Researcher: How does a small helical binder grip a site made mostly of beta strands, where greasy side chains lie among charged ones and backbone groups offer hydrogen bonds? The target is a Tat pathway signal sequence domain protein from Roseovarius.

Target sequence: MTASCGLRPCLVAAFFGAMTPALAEERTAPALALTLNSTETTEAGGCRLTFVLQNDLAAALERLVAEAVLFDAAGRVASLTLFDFGALPEGRPRVRQFDLAGQGCDGIGAVLINGIGTCDGAGIAPGACLAALRLASETHIEVTG

Starting binder: DLALEYLERAKALIAAIPPENVPPNTANPAQVVEHRLERFLERAERGEASDEDREEFLRDQLELIEQQREKIRLTAKRQERILDLFERVRDVFQ

A model of the two together, with the target as the first chain:
Amino acid sequence: MTASCGLRPCLVAAFFGAMTPALAEERTAPALALTLNSTETTEAGGCRLTFVLQNDLAAALERLVAEAVLFDAAGRVASLTLFDFGALPEGRPRVRQFDLAGQGCDGIGAVLINGIGTCDGAGIAPGACLAALRLASETHIEVTG
Amino acid sequence: DLALEYLERAKALIAAIPPENVPPNTANPAQVVEHRLERFLERAERGEASDEDREEFLRDQLELIEQQREKIRLTAKRQERILDLFERVRDVFQ
């Protein structure tokens, strides 16, 4: 009985693939959510925009003001306007409404948040609102920034 | 002095817009003009703006008013307020 010494293939399975968790922003990052929740044609023939805001900046905002560009349904710049969202308590959703004159909601194609004019609150750094801004729309009117 | 030139041109454009009844909560460019003037004054009063900043600011305000002229709607009260804010910007470094 001969014991054959087999060649041992070196299994160089040195792929200890350390799949480190990616750089995902899935952790609790500061966020300021601004959602266009609904629109309604007003009796005057304008458009009422209903925004829902969620302030997760870890501090209350005493005032949030955004400048916005309105585009018409053809994609042309129609006007520049101001949304004064006022005070936003930490963690609580707030609803703010604005009436746009001159056309019904079908006449508005998009809203561009062109800048943050006011971002006031105790412990709120300059530019914190813009940096944390998250935009969404549940309507036909896109909201971008 | 370019800042003074920009200021007087911006005031003239605002003053030339006939006042009208504007429903409350009507979004229009007049609110942006007013807000930017107020924020500039706050910065300047805190010592956070220079004469060169004022010139650039007034140039940008004039351009905004020129571009949005057909969309600006003013009550007499808001027109008076905006003109007063421009005067305060003229005087803020004195």
């Amino acid at each position: 009985m001969t014991a054959s010494c087999g060649l041992r293939p070196c299994l160089v399975a040195a792929f200890f693939g350390a799949m480190t968790p990616a750089l995902a922003e899935e952790r609790t990052a500061p966020a300021l959510a601004l959602t266009l929740n609904s629109t309604e044609t007003t009796e005057a023939g304008g458009c009422r925009l209903t925004f829902v805001l969620q302030n997760d900046l870890a501090a209350a905002l005493e005032r949030l003001v955004a400048e916005a560009v309105l585009f018409d349904a053809a994609g042309r710049v129609a006007s520049l306007t101001l949304f004064d969202f006022g005070a936003l308590p930490e963690g609580r959703p707030r609803v703010r409404q604005f009436d746009l004159a001159g056309q019904g909601c079908d006449g508005i194609g998009a809203v561009l948040i062109n800048g943050i004019g006011t971002c006031d609150g105790a412990g709120i750094a300059p530019g914190a609102c813009l940096a944390a801004l998250r935009l969404a729309s549940e309507t036909h009117i896109e909201v971008t920034g | 002095d370019l800042a003074l030139e920009y200021l007087e041109r911006a005031k003239a454009l605002i003053a030339a817009i006939p006042p009208e009844n504007v429903p409350p909560n009507t979004a229009n460019p007049a609110q942006v003009v007013e807000h930017r003037l107020e924020r500039f004054l706050e910065r300047a009063e805190r010592g956070e703006a220079s004469d060169e900043d004022r010139e650039e600011f007034l140039r940008d305000q004039l351009e905004l008013i020129e571009q949005q002229r057909e969309k600006i709607r003013l009550t007499a009260k808001r027109q008076e307020r905006i003109l007063d804010l421009f005067e305060r910007v003229r005087d803020v470094f004195q």

Modeller: It has to match shape and polarity together. Every structure and outcome here comes from prediction, with no binding measured.

Researcher: The first round mutates the binder's second helix with R36S and R39L. What happens?

Modeller: A large predicted loss, with no reliable pose. R36 had a salt bridge to target E67, while R39 had one to target D120 and lay against T118. Neither replacement is charged, so losing those pairings is a plausible cause.

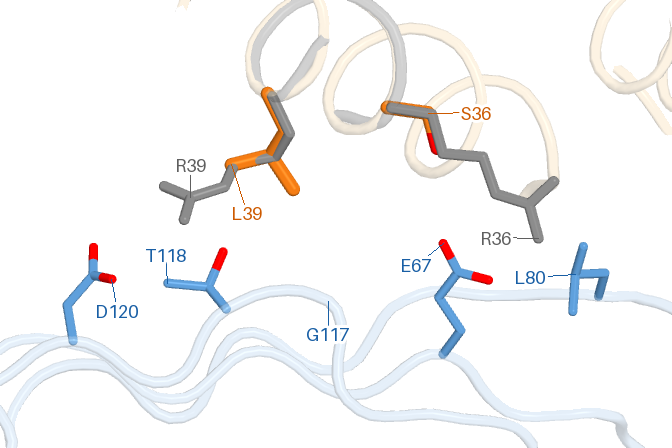
R39L and R36S overlaid on the earlier pose near target E67, T118 and D120, with old side chains gray, new ones orange and target residues blue. These views use one predicted model apiece and draw its polar contacts as dashes; the text follows the consensus of the predictions, so the two can differ.

Researcher: What about R36G with Q68A?

Modeller: That ranks far lower, and its placement is uncertain. Besides the arginine, it removes a third-helix glutamine that rested on target S79 and hydrogen-bonded to the L80 backbone. Glycine may also loosen the helix.

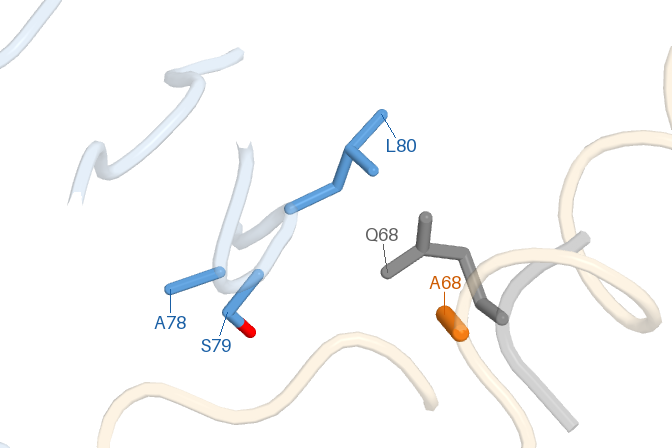
Q68A beside target A78, S79 and L80.

Researcher: And E20R, Q31D and R78Q together?

Modeller: Predicted binding is essentially unchanged. Binder positions 20 and 78 have no consistent contact before or after, and D31 leans on target L82 as the glutamine did. The starting design remains the current lead.

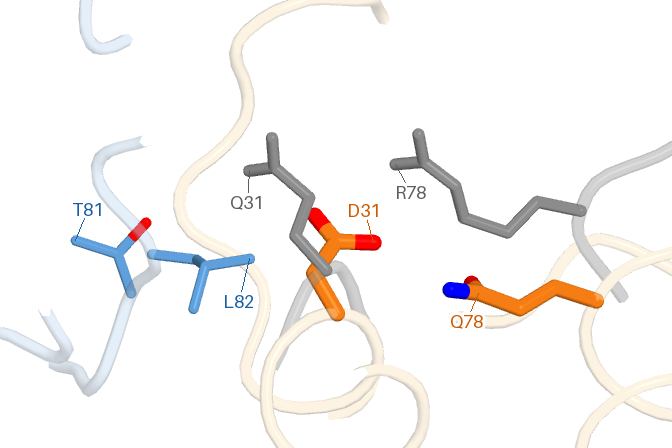
Q31D and R78Q, with target T81 and L82.

Researcher: How do Q31F, R36N and R39V fare?

Modeller: The modelled interaction gets much weaker, with no dependable pose. Phenylalanine might seem suited to target L82, but any benefit is impossible to judge with both salt-bridging arginines gone.

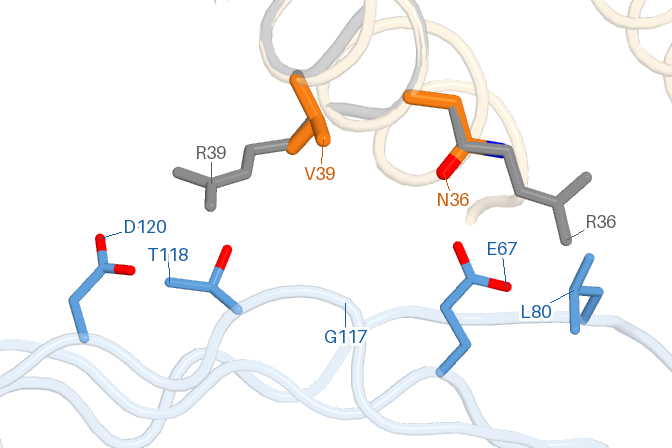
R39V and R36N overlaid on the earlier pose near target E67, T118 and D120.

Researcher: What does R36A do alone?

Modeller: It scores far below the current lead and has no settled placement. This isolates position 36. Alanine suits a helix, so the likely cause is losing the long, charged side chain that reaches target E67.

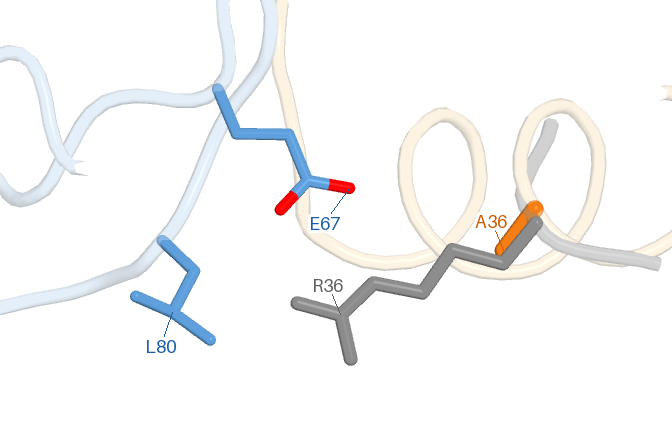
R36A near target E67 and L80.

Researcher: What follows from K71H and D91E?

Modeller: They rank about level and are not kept. Binder position 71 trades packing on target S79 for a hydrogen bond to the A78 backbone, while 91 stays out of contact. Binder A27 loses its backbone bond to target D99, and Q68 its packing on S79, so the changes may cancel.

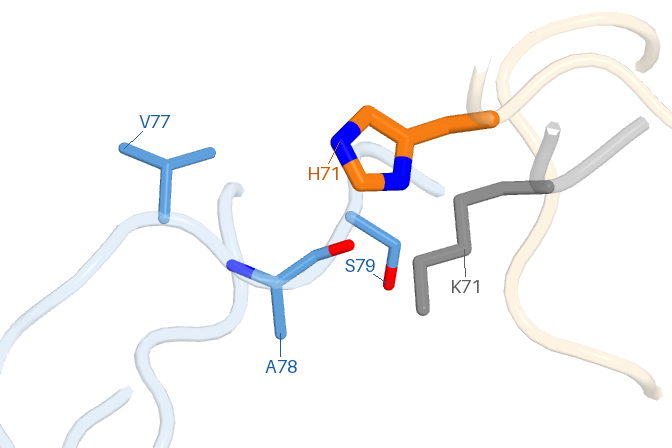
K71H beside target V77, A78 and S79.

Researcher: Suppose we take N28Q and R36K?

Modeller: Predicted binding is reduced. Yet binder loop residue 28 keeps its backbone bond to target T81, and lysine still pairs with E67, so the contacts don't explain it. Arginine's broader charged group may fit better, but either mutation could be responsible.

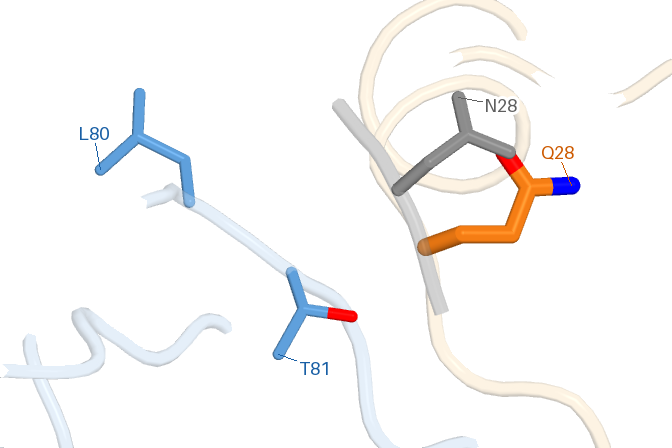
N28Q near target L80 and T81.

Researcher: And N28Q with Q31H and L64R?

Modeller: That brings a large predicted loss and no trustworthy pose. The original residues met target T81, L82 and L80, respectively. Putting a charge where the third helix's L64 touched a leucine could be costly, though it isn't isolated here.

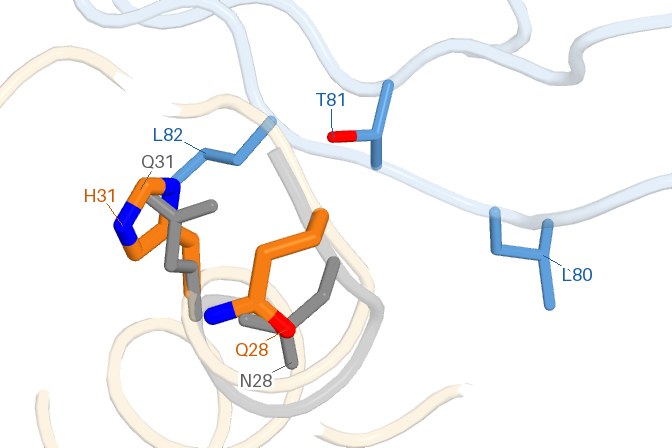
N28Q and Q31H near target L80, T81 and L82.

Researcher: What about N28L and P29N, where the loop enters the second helix?

Modeller: The pair ranks lower. Position 28 loses its bond to target T81 and only grazes A101, while 29 remains marginal near L80. Binder A27 also comes off target T81, and Q68 and K71 off S79, suggesting that this junction positions its neighbours.

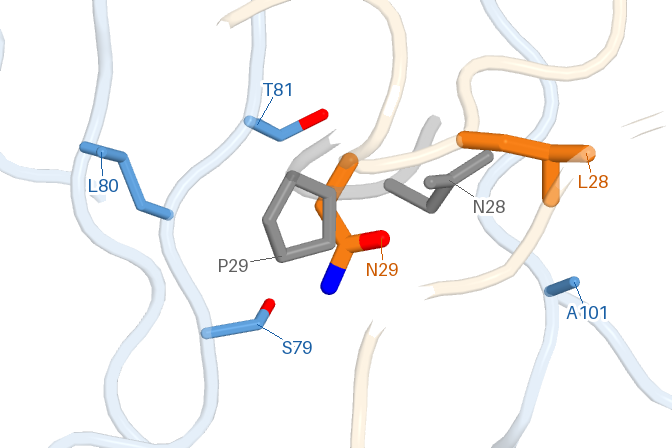
N28L and P29N with target S79, L80, T81 and A101.

Researcher: How does H35Y, in the second helix, compare?

Modeller: It gives a predicted gain and becomes the current lead. Histidine lay against target V65 and L82 and hydrogen-bonded to T118. Tyrosine keeps all that, adds packing on G117, and bonds to the backbone of G117 and T118. A longer ring with a polar tip seems to suit a greasy patch bordered by backbone groups, even though binder R39 loses its salt bridge to target D120.

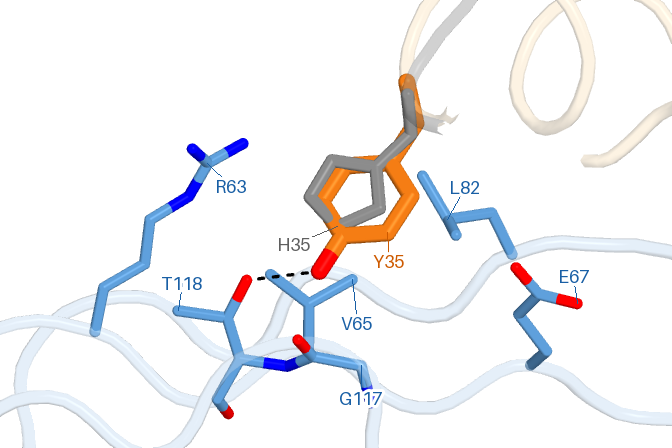
H35Y among target V65, L82, G117 and T118.

Researcher: On that background, what do A27T, Q31D and K71N do?

Modeller: Predicted binding is improved, and all three carry forward. T27 keeps the backbone pairing with target D99 and replaces packing on T81 with hydrogen bonds to T81 and the L82 backbone. D31 still rests on target L82, and N71 keeps a bond to the A78 backbone that lysine makes in the current lead. Binder Q68 gains packing on target L80, while N28 loses its T81 bond. Threonine's new bonds are a tempting explanation, but the credit can't be divided.

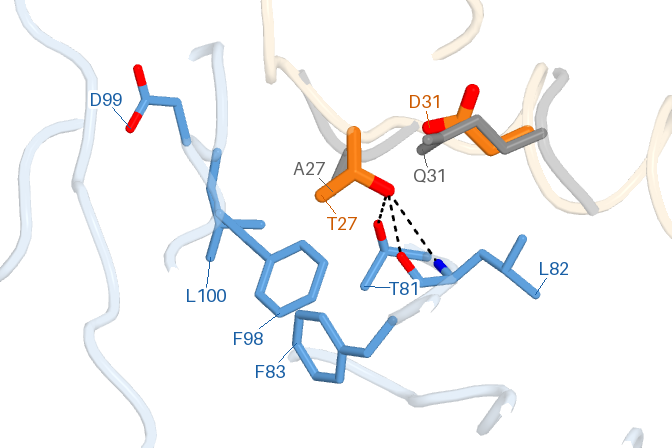
A27T and Q31D near target T81, L82 and D99.

Researcher: What comes of P24K, N25S and R39M?

Modeller: The modelled interaction gets weaker. S25 keeps the binder loop's backbone pairing with target D99 and even adds a hydrogen bond and packing there. Position 24 loses a faint touch on D99, and 39 only skims target T118 either way. The contacts give no clear reason, although removing proline may loosen the loop.

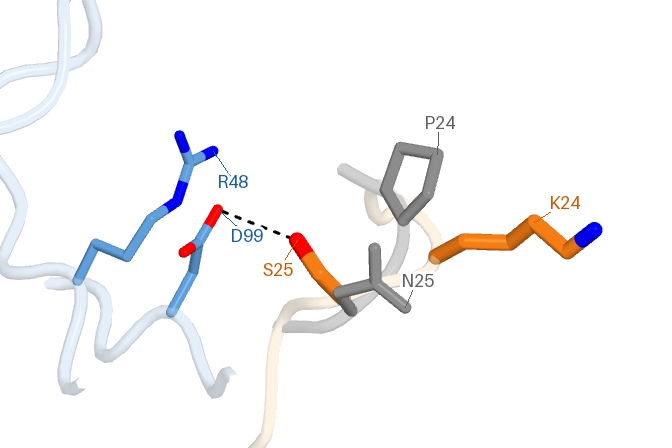
N25S and P24K near target R48 and D99.

Researcher: And N25E, T27K and Q68Y?

Modeller: They score below the current lead. E25 loses the backbone pairing with target D99, perhaps through repulsion between the acids. K27 reaches target L100 but gives up the T81 bond. Y68 spreads over target V77, S79 and L80 without glutamine's bond to the L80 backbone. Extra packing, and a new bond from binder R39 to target T118, apparently don't compensate.

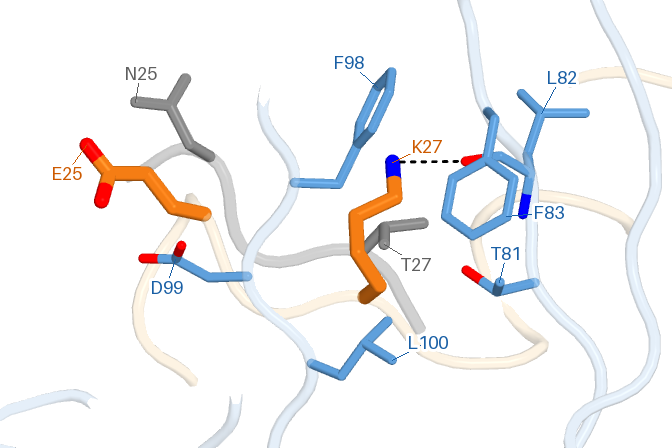
T27K and N25E near target T81, L82, D99 and L100.

Researcher: What is the result of D1N with T27V?

Modeller: The pair ranks higher and becomes the current lead. Valine resembles threonine in shape but lacks the hydroxyl. It gives up the bonds to target T81 and L82, settles against F98 and keeps the D99 pairing, while binder N28 regains its T81 bond. Position 1 makes no lasting contact, so hydrophobic packing at 27 is the likelier explanation, though not isolated.

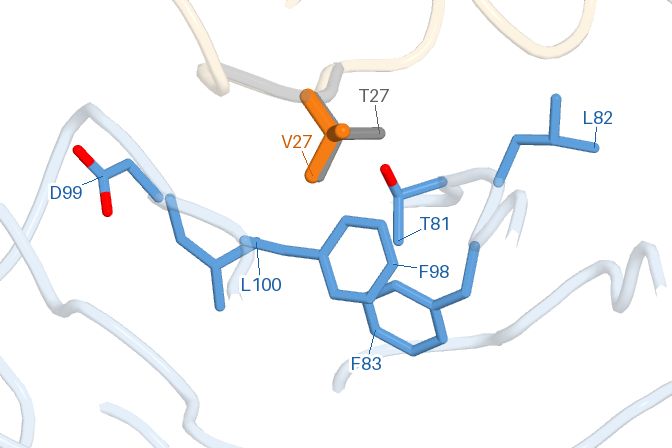
T27V near target T81, L82, F98 and D99.

Researcher: How about N25H and V32L?

Modeller: There is no appreciable predicted change, and neither is kept. H25 preserves the backbone pairing with target D99. In the second helix, L32 still covers target L80 and T81 but exchanges L82 for E67, seemingly an even trade.

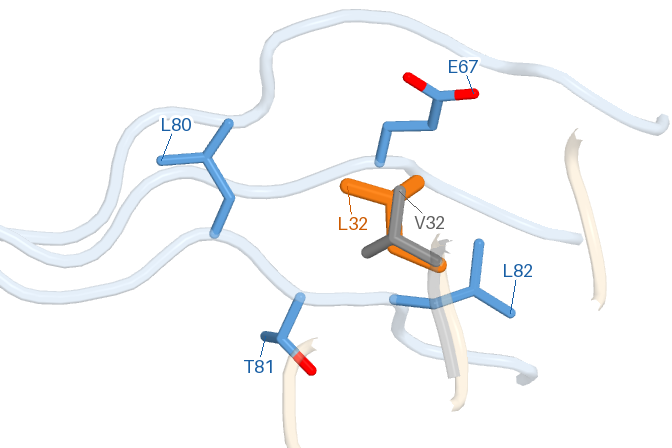
V32L beside target E67, L80, T81 and L82.

Researcher: What happens with P24Y, N28S and Q68I?

Modeller: Predicted binding is sharply reduced. Y24, like proline, hardly reaches target D99, and S28 loses the T81 bond. I68 has no side-chain amide for the target L80 backbone and falls out of contact, while binder N71 loses its bond to target A78. The third helix appears to lose its hold on that strand.

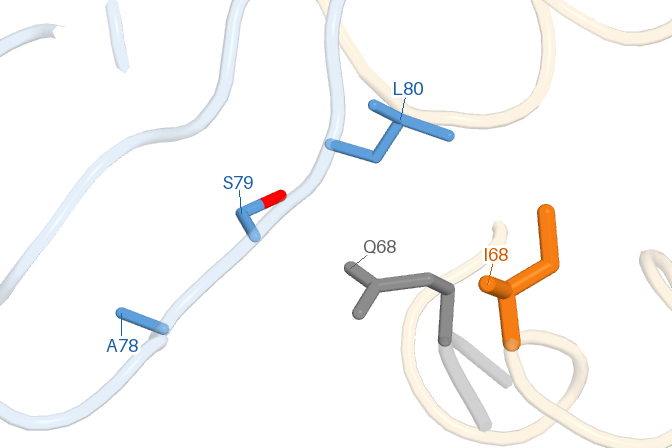
Q68I near target A78, S79 and L80.

Researcher: And R36H with R73K?

Modeller: That ranks far lower. Histidine, shorter and mostly neutral, makes a hydrogen bond to target E67 in place of the salt bridge. In a binder loop, K73 only brushes target A101, where arginine packed. The result fits a need for R36, though both mutations may contribute.

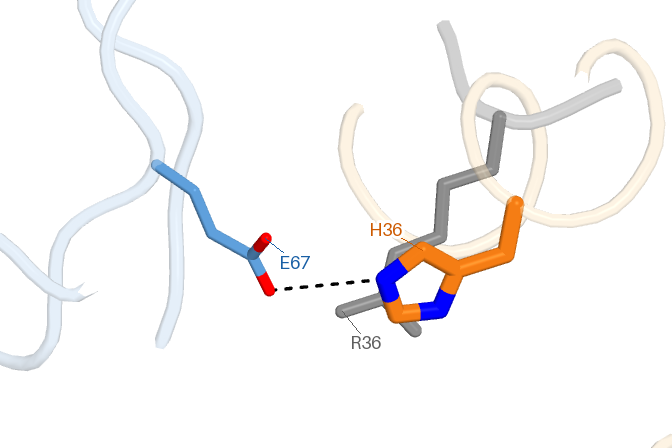
R36H beside target E67.

Researcher: What does L64K do alone?

Modeller: It causes a large predicted loss. By now L64 only just touches target L80, as does lysine, but binder N28 loses its bond to target T81. Leucine may support the binder's own packing, or a charge may be unwelcome here. Either would also fit the round containing L64R.

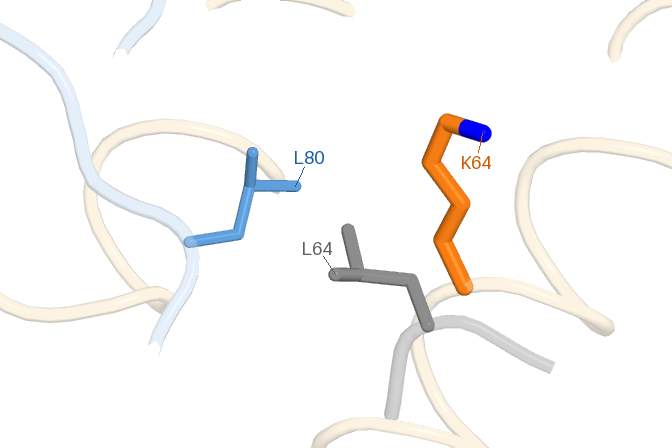
L64K near target L80.

Researcher: Which design comes out best, and what does this target want?

Modeller: The one carrying D1N, A27V, Q31D, H35Y and K71N, which scores far above the start and has a confidently predicted interface.

Final binder: NLALEYLERAKALIAAIPPENVPPNTVNPADVVEYRLERFLERAERGEASDEDREEFLRDQLELIEQQRENIRLTAKRQERILDLFERVRDVFQ

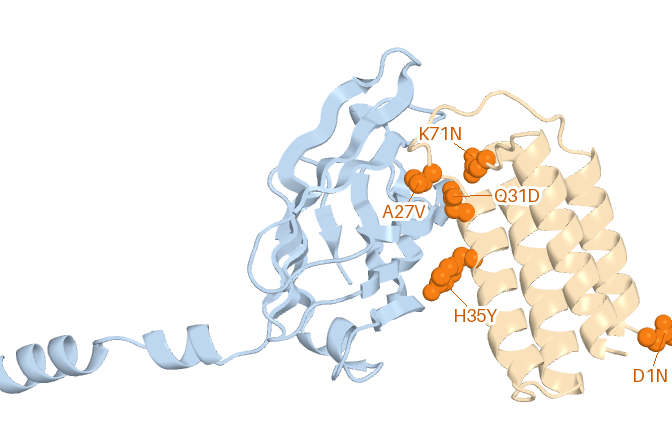
The final complex, with the target pale blue, the binder pale orange and side chains that differ from the start as orange spheres.

Modeller: The predictions favor arginine at binder position 36 against target E67, and tyrosine at 35, covering target V65 and L82 while bonding to G117 and T118. They favor a loop whose residues 25 and 27 pair backbones with target D99, with a small hydrophobic side chain at 27 against F98 and asparagine at 28 beside T81. Along the target strand from A78 to L82, they favor a valine or leucine at binder 32, glutamine at 68 and a polar residue at 71. Binder positions 31 and 71 appear to tolerate some variety.

They disfavor removing R36 or putting a positive charge at 64. Replacing binder P24, N28, R39 or Q68 also accompanies predicted losses, though always alongside other mutations, so those warnings are less certain.